Q: The target is a plasmid stabilization system protein from Euryarchaeota, and the binder is an 88-residue helical minibinder.

Target sequence: MTWEIILTPGAERDLKNLPKADGKRIVDELTGLANEPYPRSCVKKLKGHKSMPLYSYRVGQYRIIMTIEDNVMVLFIIEIGGRGKIYRKY

Starting binder: SIDEAVELMEEKFPSPEEAAKLAEKVLREVADPKDAEELGKLLEKASGSFEGIREALEEIKERLMKKSRRLWLRFIITLKFEIVFVNQ

Co-folded model of the target and the binder:
Amino acid sequence: MTWEIILTPGAERDLKNLPKADGKRIVDELTGLANEPYPRSCVKKLKGHKSMPLYSYRVGQYRIIMTIEDNVMVLFIIEIGGRGKIYRKY
Amino acid sequence: SIDEAVELMEEKFPSPEEAAKLAEKVLREVADPKDAEELGKLLEKASGSFEGIREALEEIKERLMKKSRRLWLRFIITLKFEIVFVNQ
């Protein structure tokens, strides 16, 4: 059973602006996450986002912010950035 | 879902016209230029009320779903996120 990865336009721009090696590593890690039967157990729920629950996933120096859409089995990638910037924003 | 997006629009936007402009922006980011222009006109015509926007979003769903489920999901989920986080 495999989840689908979908990026927002903003997340696509974030990914394209990264060094190629970092971008490839992030894609590989997200692909692995999408193959987990329970991806929710592999990510951290962010506090304080009641209207739209958000989750973070760590790949090296980067944090990937996402929503998890169980009813359609989609991991929806919202933002990719360095840990300090992401931490202050989310 | 469309209903969730419209409820968030009613909560976050002072007018339906402003909500429609955000949906038009997201369309341009997600769909090809021809579709974004055509479907954006549906939103513009419907922008007088949130119920009109709901009806326009239902038609947009049908048209985007004909191309792909992925395209529709990318549109509607991006829209919900921007309603909540970008335009407060």
């Amino acid at each position: 059973m495999t989840w689908e990865i979908i990026l927002t336009p903003g997340a696509e721009r974030d990914l394209k602006n990264l060094p190629k090696a970092d971008g490839k590593r992030i894609v590989d890690e997200l692909t692995g996450l999408a193959n987990e039967p329970y991806p929710r157990s592999c990510v951290k729920k962010l506090k304080g986002h009641k209207s739209m629950p958000l989750y973070s996933y760590r790949v090296g120096q980067y944090r990937i912010i996402m929503t998890i859409e169980d009813n359609v089995m989609v991991l929806f990638i919202i933002e990719i950035g360095g840990r300090g910037k992401i931490y202050r924003k989310y | 879902s469309i209903d969730e997006a419209v409820e968030l629009m009613e909560e976050k936007f002072p007018s339906p016209e402003e909500a429609a402009k955000l949906a038009e922006k997201v369309l341009r980011e997600v769909a090809d230029p021809k579709d974004a222009e055509e479907l954006g006109k549906l939103l513009e015509k419907a922008s007088g009320s949130f119920e009109g926007i709901r009806e326009a979003l239902e038609e947009i769903k049908e048209r985007l779903m004909k191309k792909s489920r992925r395209l529709w999901l990318r549109f509607i989920i991006t829209l919900k996120f921007e309603i909540v986080f970008v335009n407060q």

Where do they meet?

A: The site spans target strand residues such as Glu4, Ile6, Phe76 and Ile78, with the target's helical Pro9 and Glu12 and its loop around His49 and Met52. Binder helix 5 supplies most of the contacts. All structures and outcomes here come from computation, with no affinity measured. I mark target residues as such; the others belong to the binder.

Q: Each trial mutates the incumbent, the best design so far. What does Lys12Phe/Val84Ile do to the starting binder?

A: Lys12, in helix 1, has no stable target contact, while Val84, in helix 5, rests against target Ser51. Predicted binding is greatly improved, and both mutations are carried forward. Ile84 packs against target His49, which Phe12 also grazes. Extra nonpolar surface probably covers this loop better, though neither mutation can be credited alone.

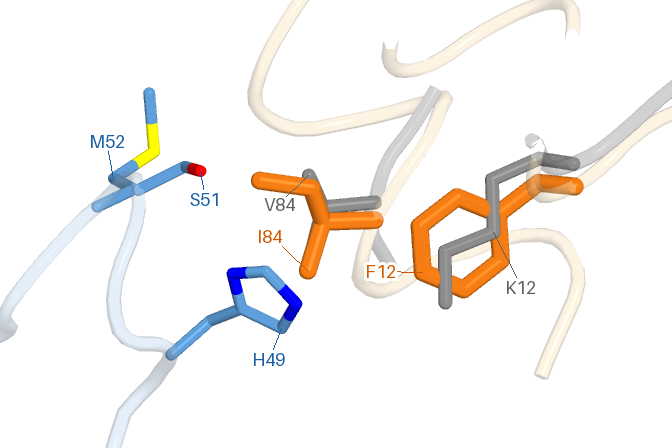
Val84Ile and Lys12Phe are shown with old side chains in gray, new ones in orange, and target His49, Ser51 and Met52 in blue. Only one of the repeated predictions is pictured each time, with dashes for its possible hydrogen bonds; some don't hold up in repeat predictions, and the text doesn't count them.

Q: What about Ile84Val/Phe85Leu?

A: Ile84 meets target His49, and its neighbor Phe85 lies against target Gly48, His49, Met52 and Leu54. This pair sharply reduces predicted binding. Val84 returns to target Ser51, Leu8 loses that residue, and Leu85 finds no lasting partner. Leucine may lack the reach and flat face that fit phenylalanine to the loop.

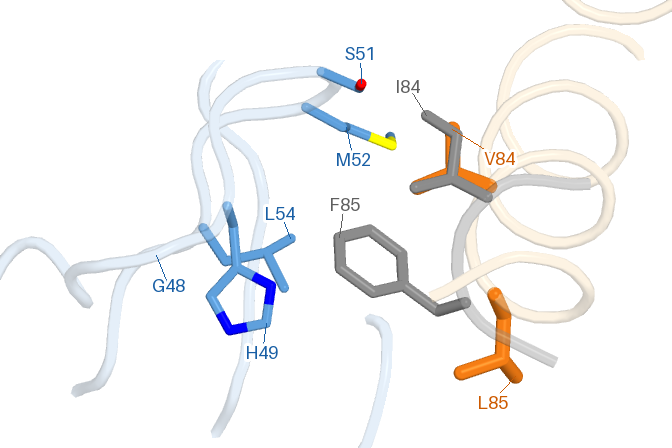
Phe85Leu and Ile84Val appear beside target Gly48, His49, Ser51, Met52 and Leu54.

Q: How does Leu73Tyr/Ile77Leu fare, earlier in helix 5?

A: Leu73 touches target Ile6 and Phe76, and Ile77 touches target Glu69 and Phe76. Predicted binding is improved, making this the incumbent. Tyr73 lies against target Val72 instead, while Leu77 keeps the same partners. Leucine branches farther from the backbone and may fit these strands better, but the trial does not separate the mutations.

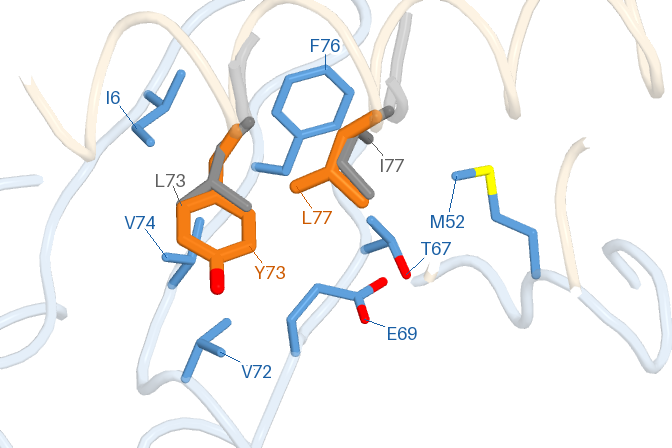
Ile77Leu and Leu73Tyr are drawn with target Ile6, Glu69, Val72 and Phe76.

Q: And Glu10Lys/Leu77Tyr?

A: Glu10, in helix 1, has no regular target partner; Leu77 sits against target Glu69 and Phe76. Predicted binding is reduced. Lys10 stays unengaged, and Tyr77 keeps both contacts while adding a hydrogen bond to target Glu69. However, Arg69 loses its hydrogen bond to the backbone of target Val72, so the larger ring may shift the helix.

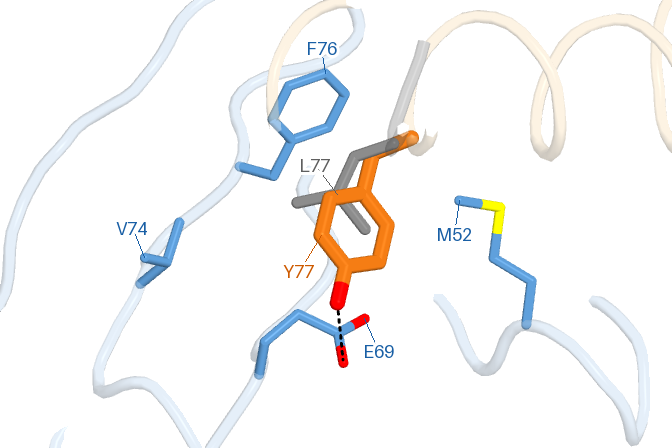
Leu77Tyr is shown among target Met52, Glu69, Val74 and Phe76.

Q: What happens with Arg70Ile/Ile84Tyr?

A: Arg70, in helix 5, forms a salt bridge with target Glu4, hydrogen-bonds to the target's Ile5 backbone and touches its Ile6. Ile84 meets target His49 and Ser51. There is a large reduction in predicted binding. Ile70 retains only target Ile6, Tyr84 moves to target Met52, and Leu8, Arg69 and Phe85 each lose a contact. Lost polar bonds and crowding at the loop could both contribute.

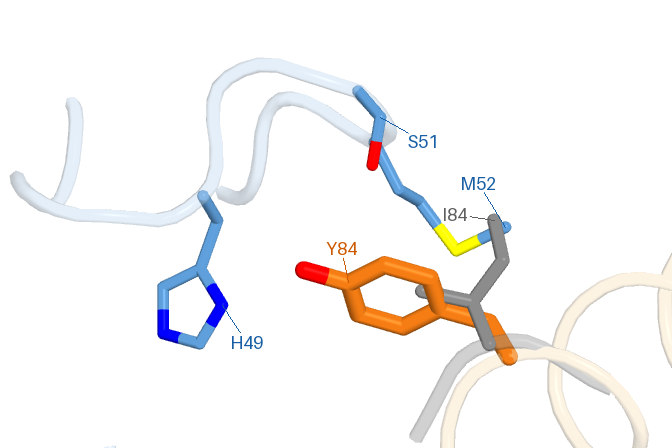
Ile84Tyr appears with target His49, Ser51 and Met52.

Q: What does Glu29Phe/Phe85Ile do?

A: Glu29, in helix 2, leans on target Pro9, and Phe85 covers the target's His49 loop. Predicted binding is greatly reduced. Phe29 still meets the proline, but Ile85 holds no stable contact. Ile84 trades target His49 for Met52, and Thr78 leaves target Pro9. Removing the ring at 85 is the likelier cause, though it is not isolated.

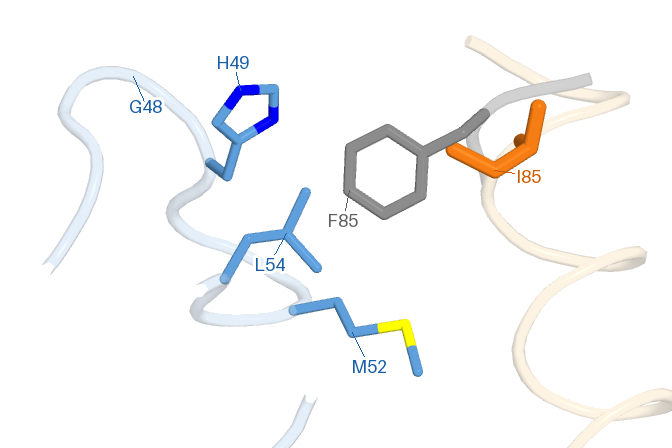
Phe85Ile is drawn beside target Gly48, His49, Met52 and Leu54.

Q: How about Leu8Tyr/Lys80Glu?

A: Leu8, in helix 1, touches target Ser51, and Lys80, in helix 5, lies along target Met52. The mutations reduce predicted binding. Tyr8 adds a hydrogen bond to the serine's backbone and Ile84 gains the methionine, but Glu80 only brushes it. Lysine's longer hydrocarbon stretch may suit methionine better, and the charge reversal could also matter.

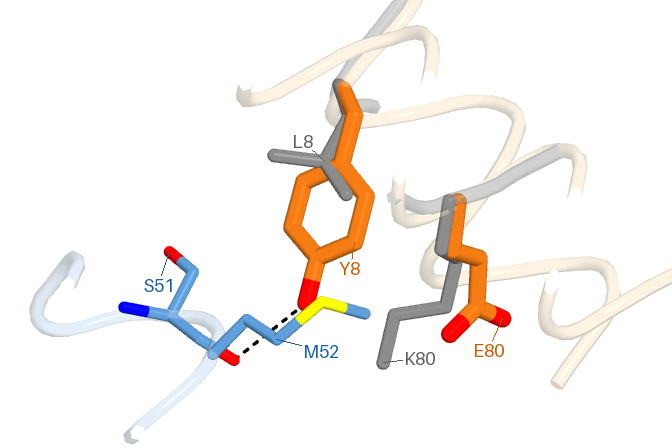
Leu8Tyr and Lys80Glu are shown near target Ser51 and Met52.

Q: What comes of Arg74Ile/Phe85His?

A: Arg74, in helix 5, touches the target's Ile6, hydrogen-bonds to its Leu7 backbone and forms a salt bridge with its Glu12. Phe85 covers the target's His49 loop. Predicted binding is strongly reduced. The binder cannot be placed reliably, so its new contacts are unknown. Plausibly, two separate anchors are weakened at once.

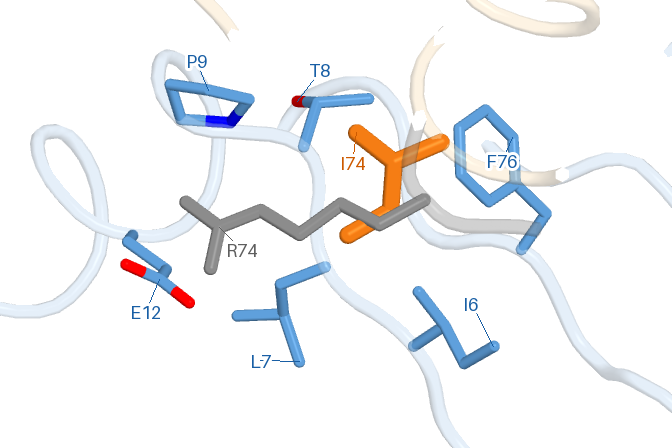
Arg74Ile appears with target Ile6, Leu7, Pro9 and Glu12.

Q: And Leu8Met/Phe85Leu?

A: Leu8 meets target Ser51, in the loop that Phe85 also rests on. Here predicted binding is reduced. Leu85 again disengages, and Thr78 loses target Pro9. Meanwhile, Met8 and Phe12 pack against target His49, Lys80 bonds to the target's Ser51 backbone, and Ile84 reaches target Met52. These gains may cushion the loss of the ring without replacing it.

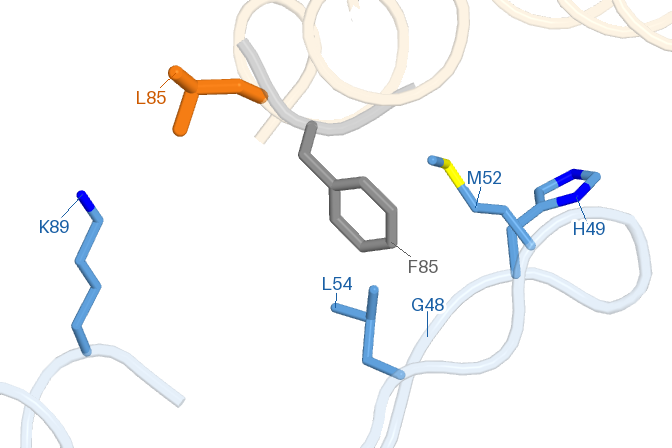
Phe85Leu is shown with target Gly48, His49, Met52 and Leu54.

Q: How does Tyr73Met/Leu77Ile compare with the incumbent?

A: Tyr73 contacts target Val72, and Leu77 contacts target Glu69 and Phe76. The result is reduced predicted binding. Both positions keep their partners and Met73 adds target Val74, but Arg69 loses its bond to the target's Val72 backbone. This fits a preference for leucine at 77 without proving it.

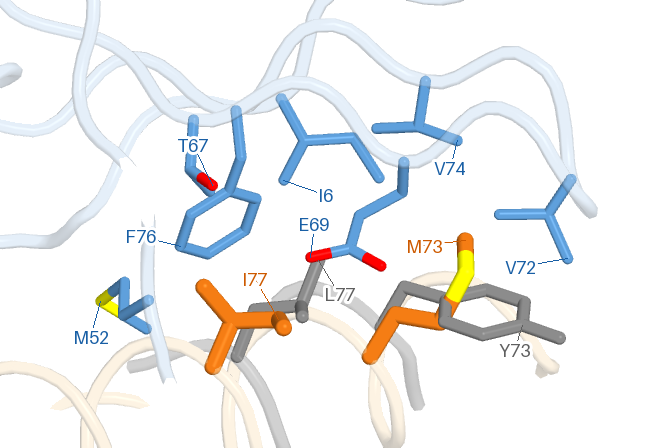
Leu77Ile and Tyr73Met are drawn with target Glu69, Val72, Val74 and Phe76.

Q: What about Ser1Met/Tyr73Leu?

A: Ser1, at the amino terminus, has no consistent contact, and Tyr73 sits on target Val72. Predicted binding is improved, and both mutations enter the incumbent. Met1 skims target Val72, Leu73 packs against target Ile6 and Val72, and Lys80 gains a hydrogen bond to the target's Ser51 backbone. Leucine probably suits this aliphatic patch, hinting that the earlier gain with Tyr73 owes more to Leu77.

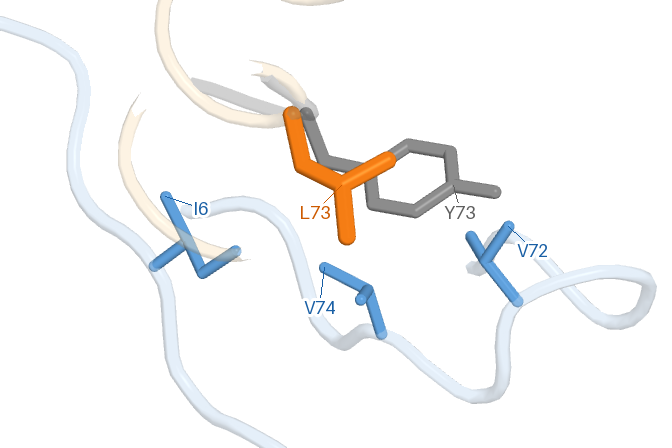
Tyr73Leu appears beside target Ile6, Val72 and Val74.

Q: What is the effect of Leu73Met/Phe81Trp?

A: Leu73 touches target Ile6 and Val72, while Phe81, two turns along, touches target Met52 and Ile78. Predicted binding is reduced. Both replacements keep the same partners, so the contacts do not explain the loss.

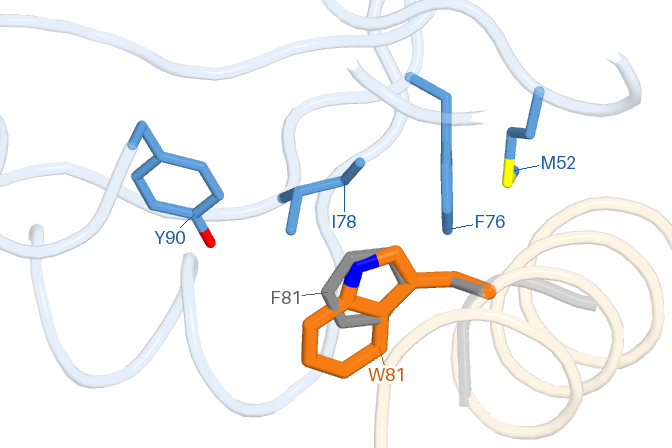
Phe81Trp is shown among target Met52, Phe76, Ile78 and Tyr90.

Q: And Lys80Phe/Phe85His?

A: Lys80 bonds to the target's Ser51 backbone and lies along its Met52, while Phe85 covers the same loop. This trial greatly reduces predicted binding. Phe80 keeps the methionine but cannot make the hydrogen bond, and His85 has no persistent contact. A smaller, more polar ring seems a poor substitute for phenylalanine.

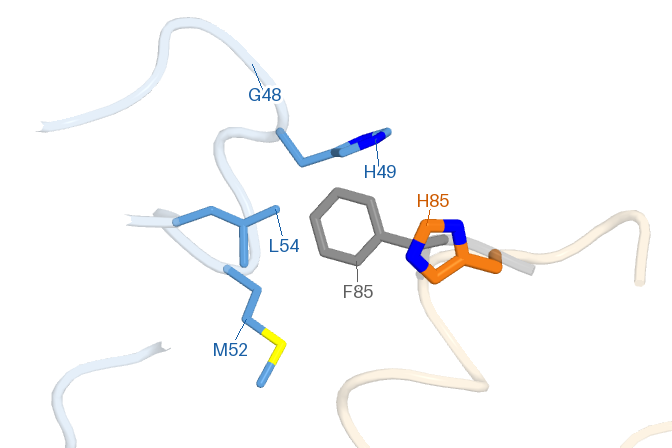
Phe85His is drawn with target Gly48, His49, Met52 and Leu54.

Q: How does Lys80His/Ile84Leu fare?

A: Both original residues contact target Ser51 and Met52, and Ile84 also meets target His49. Predicted binding is reduced. His80 loses the backbone hydrogen bond and only grazes the methionine, which Leu84 gives up. Reach at 80 and branching at 84 may both matter for covering that side chain.

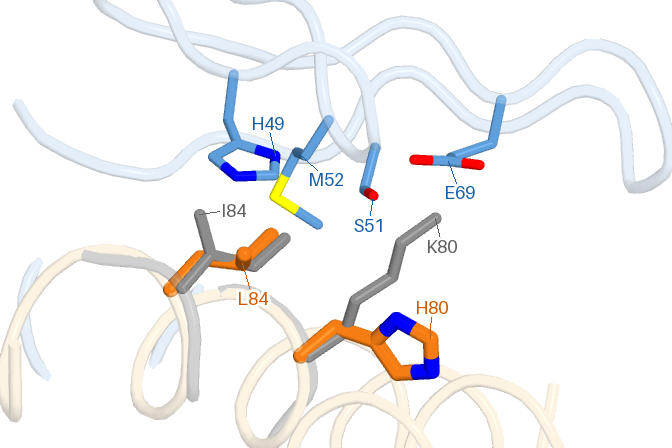
Ile84Leu and Lys80His appear near target His49, Ser51 and Met52.

Q: What does Ala5Val/Arg70Ser do?

A: Ala5, in helix 1, has no settled contact, whereas Arg70 engages target Glu4, Ile5 and Ile6. Predicted binding is essentially unchanged, so the incumbent stays. Val5 remains unengaged, and Ser70 makes only a hydrogen bond to target Glu4. The salt bridge appears dispensable, perhaps because a polar link survives.

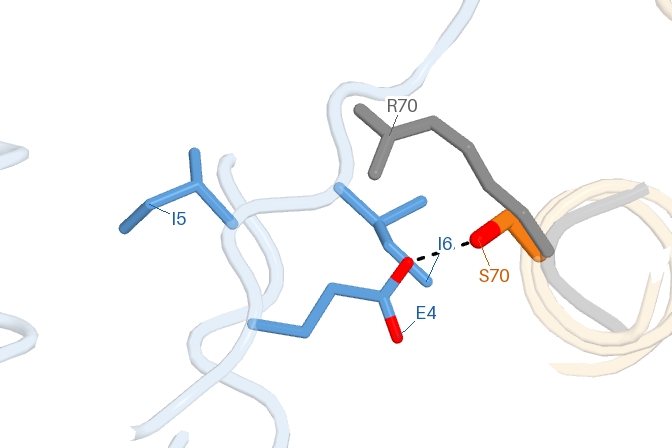
Arg70Ser is shown beside target Glu4, Ile5 and Ile6.

Q: What happens with Val30Phe/Leu73Trp?

A: Val30, in helix 2, touches target Pro9, and Leu73 spans target Ile6 and Val72. Predicted binding is sharply reduced. Phe30 keeps the proline, but Thr78 loses it. Trp73 retains only the valine, and Arg69 loses its bond to that residue's backbone. The bulky rings may push neighboring residues off the target.

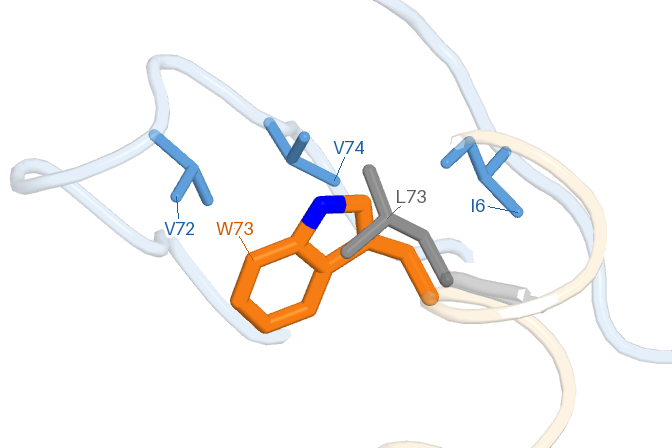
Leu73Trp is drawn with target Ile6, Val72 and Val74.

Q: How about Glu29Met/Leu77Met?

A: Glu29 rests on target Pro9, and Leu77 on target Glu69 and Phe76. Together the mutations reduce predicted binding. The methionines preserve these contacts, although Lys80 loses its bond to target Ser51. Flexible side chains may seat the binder less firmly, but the contacts offer little explanation.

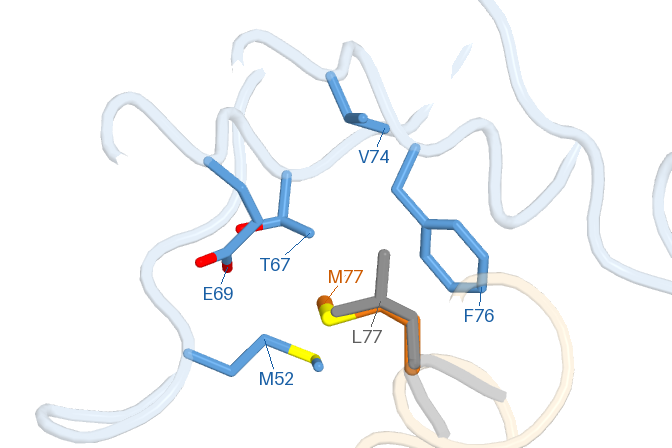
Leu77Met appears among target Met52, Glu69, Val74 and Phe76.

Q: And Arg70Ser/Arg74Tyr?

A: The arginines form salt bridges with target Glu4 and Glu12 respectively, and both bond to the target's backbone. Predicted binding is greatly reduced. Ser70 hydrogen-bonds to target Glu4, while Tyr74 lies against target Ile6, Thr8 and Pro9 without arginine's polar bonds. Glu29, Val30 and Thr78 all lose that proline. Since Arg70Ser is tolerated alongside Ala5Val, Arg74Tyr is the probable cause.

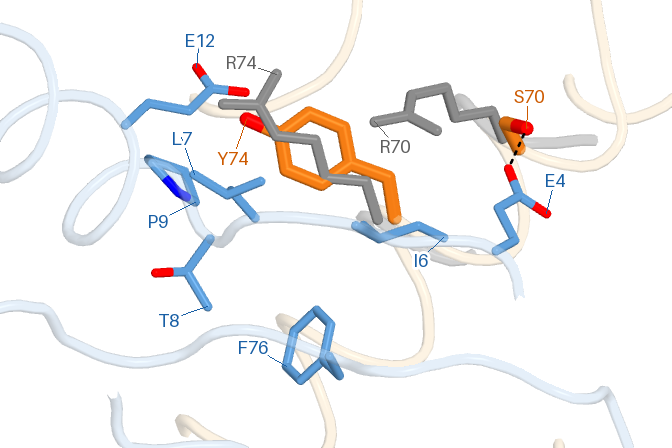
Arg74Tyr and Arg70Ser are shown with target Glu4, Ile6, Leu7, Thr8, Pro9 and Glu12.

Q: Which design is best overall?

A: It is the incumbent carrying Ser1Met/Lys12Phe/Ile77Leu/Val84Ile, with position 73 back at leucine. Its predicted binding is greatly improved over the start, and its interface is modelled with confidence.

Final binder: MIDEAVELMEEFFPSPEEAAKLAEKVLREVADPKDAEELGKLLEKASGSFEGIREALEEIKERLMKKSRRLWLRFILTLKFEIIFVNQ

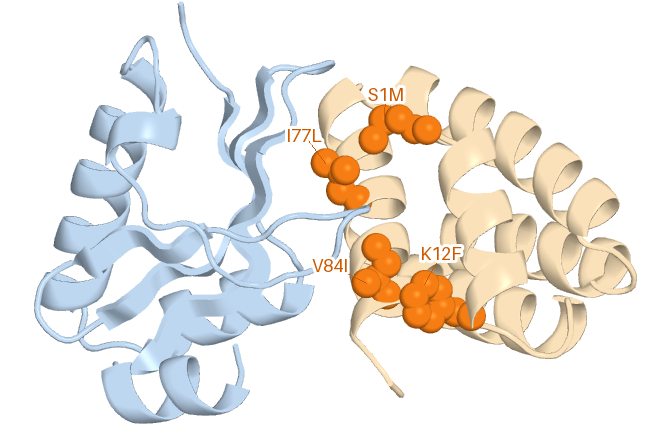
The whole final complex shows the target in pale blue and the binder in pale orange, with side chains that differ from the start as orange spheres.

Q: What does this target want from a binder?

A: The predictions favor a helix with two anchors: Arg74, pairing with the target's Glu12 and Leu7 backbone, and Phe85, covering its His49 loop. Between them, they favor leucines at 73 and 77 against the target's strands, and Phe81 against target Met52 and Ile78. Lys80, Ile84 and Phe12 add coverage of the loop, while Glu29, Val30 and Thr78 surround target Pro9. Arg69 and Arg70 pair with target Glu4, though serine appears acceptable at 70.

Because the mutations come in pairs, these individual preferences are inferences. The predictions disfavor leucine, isoleucine or histidine at 85, losing Arg74 or Lys80, tryptophan at 73 or 81, and tyrosine at 77 or 84. They favor side chains that fit while leaving their neighbors' contacts intact, and an added hydrogen bond alone does not ensure better predicted binding.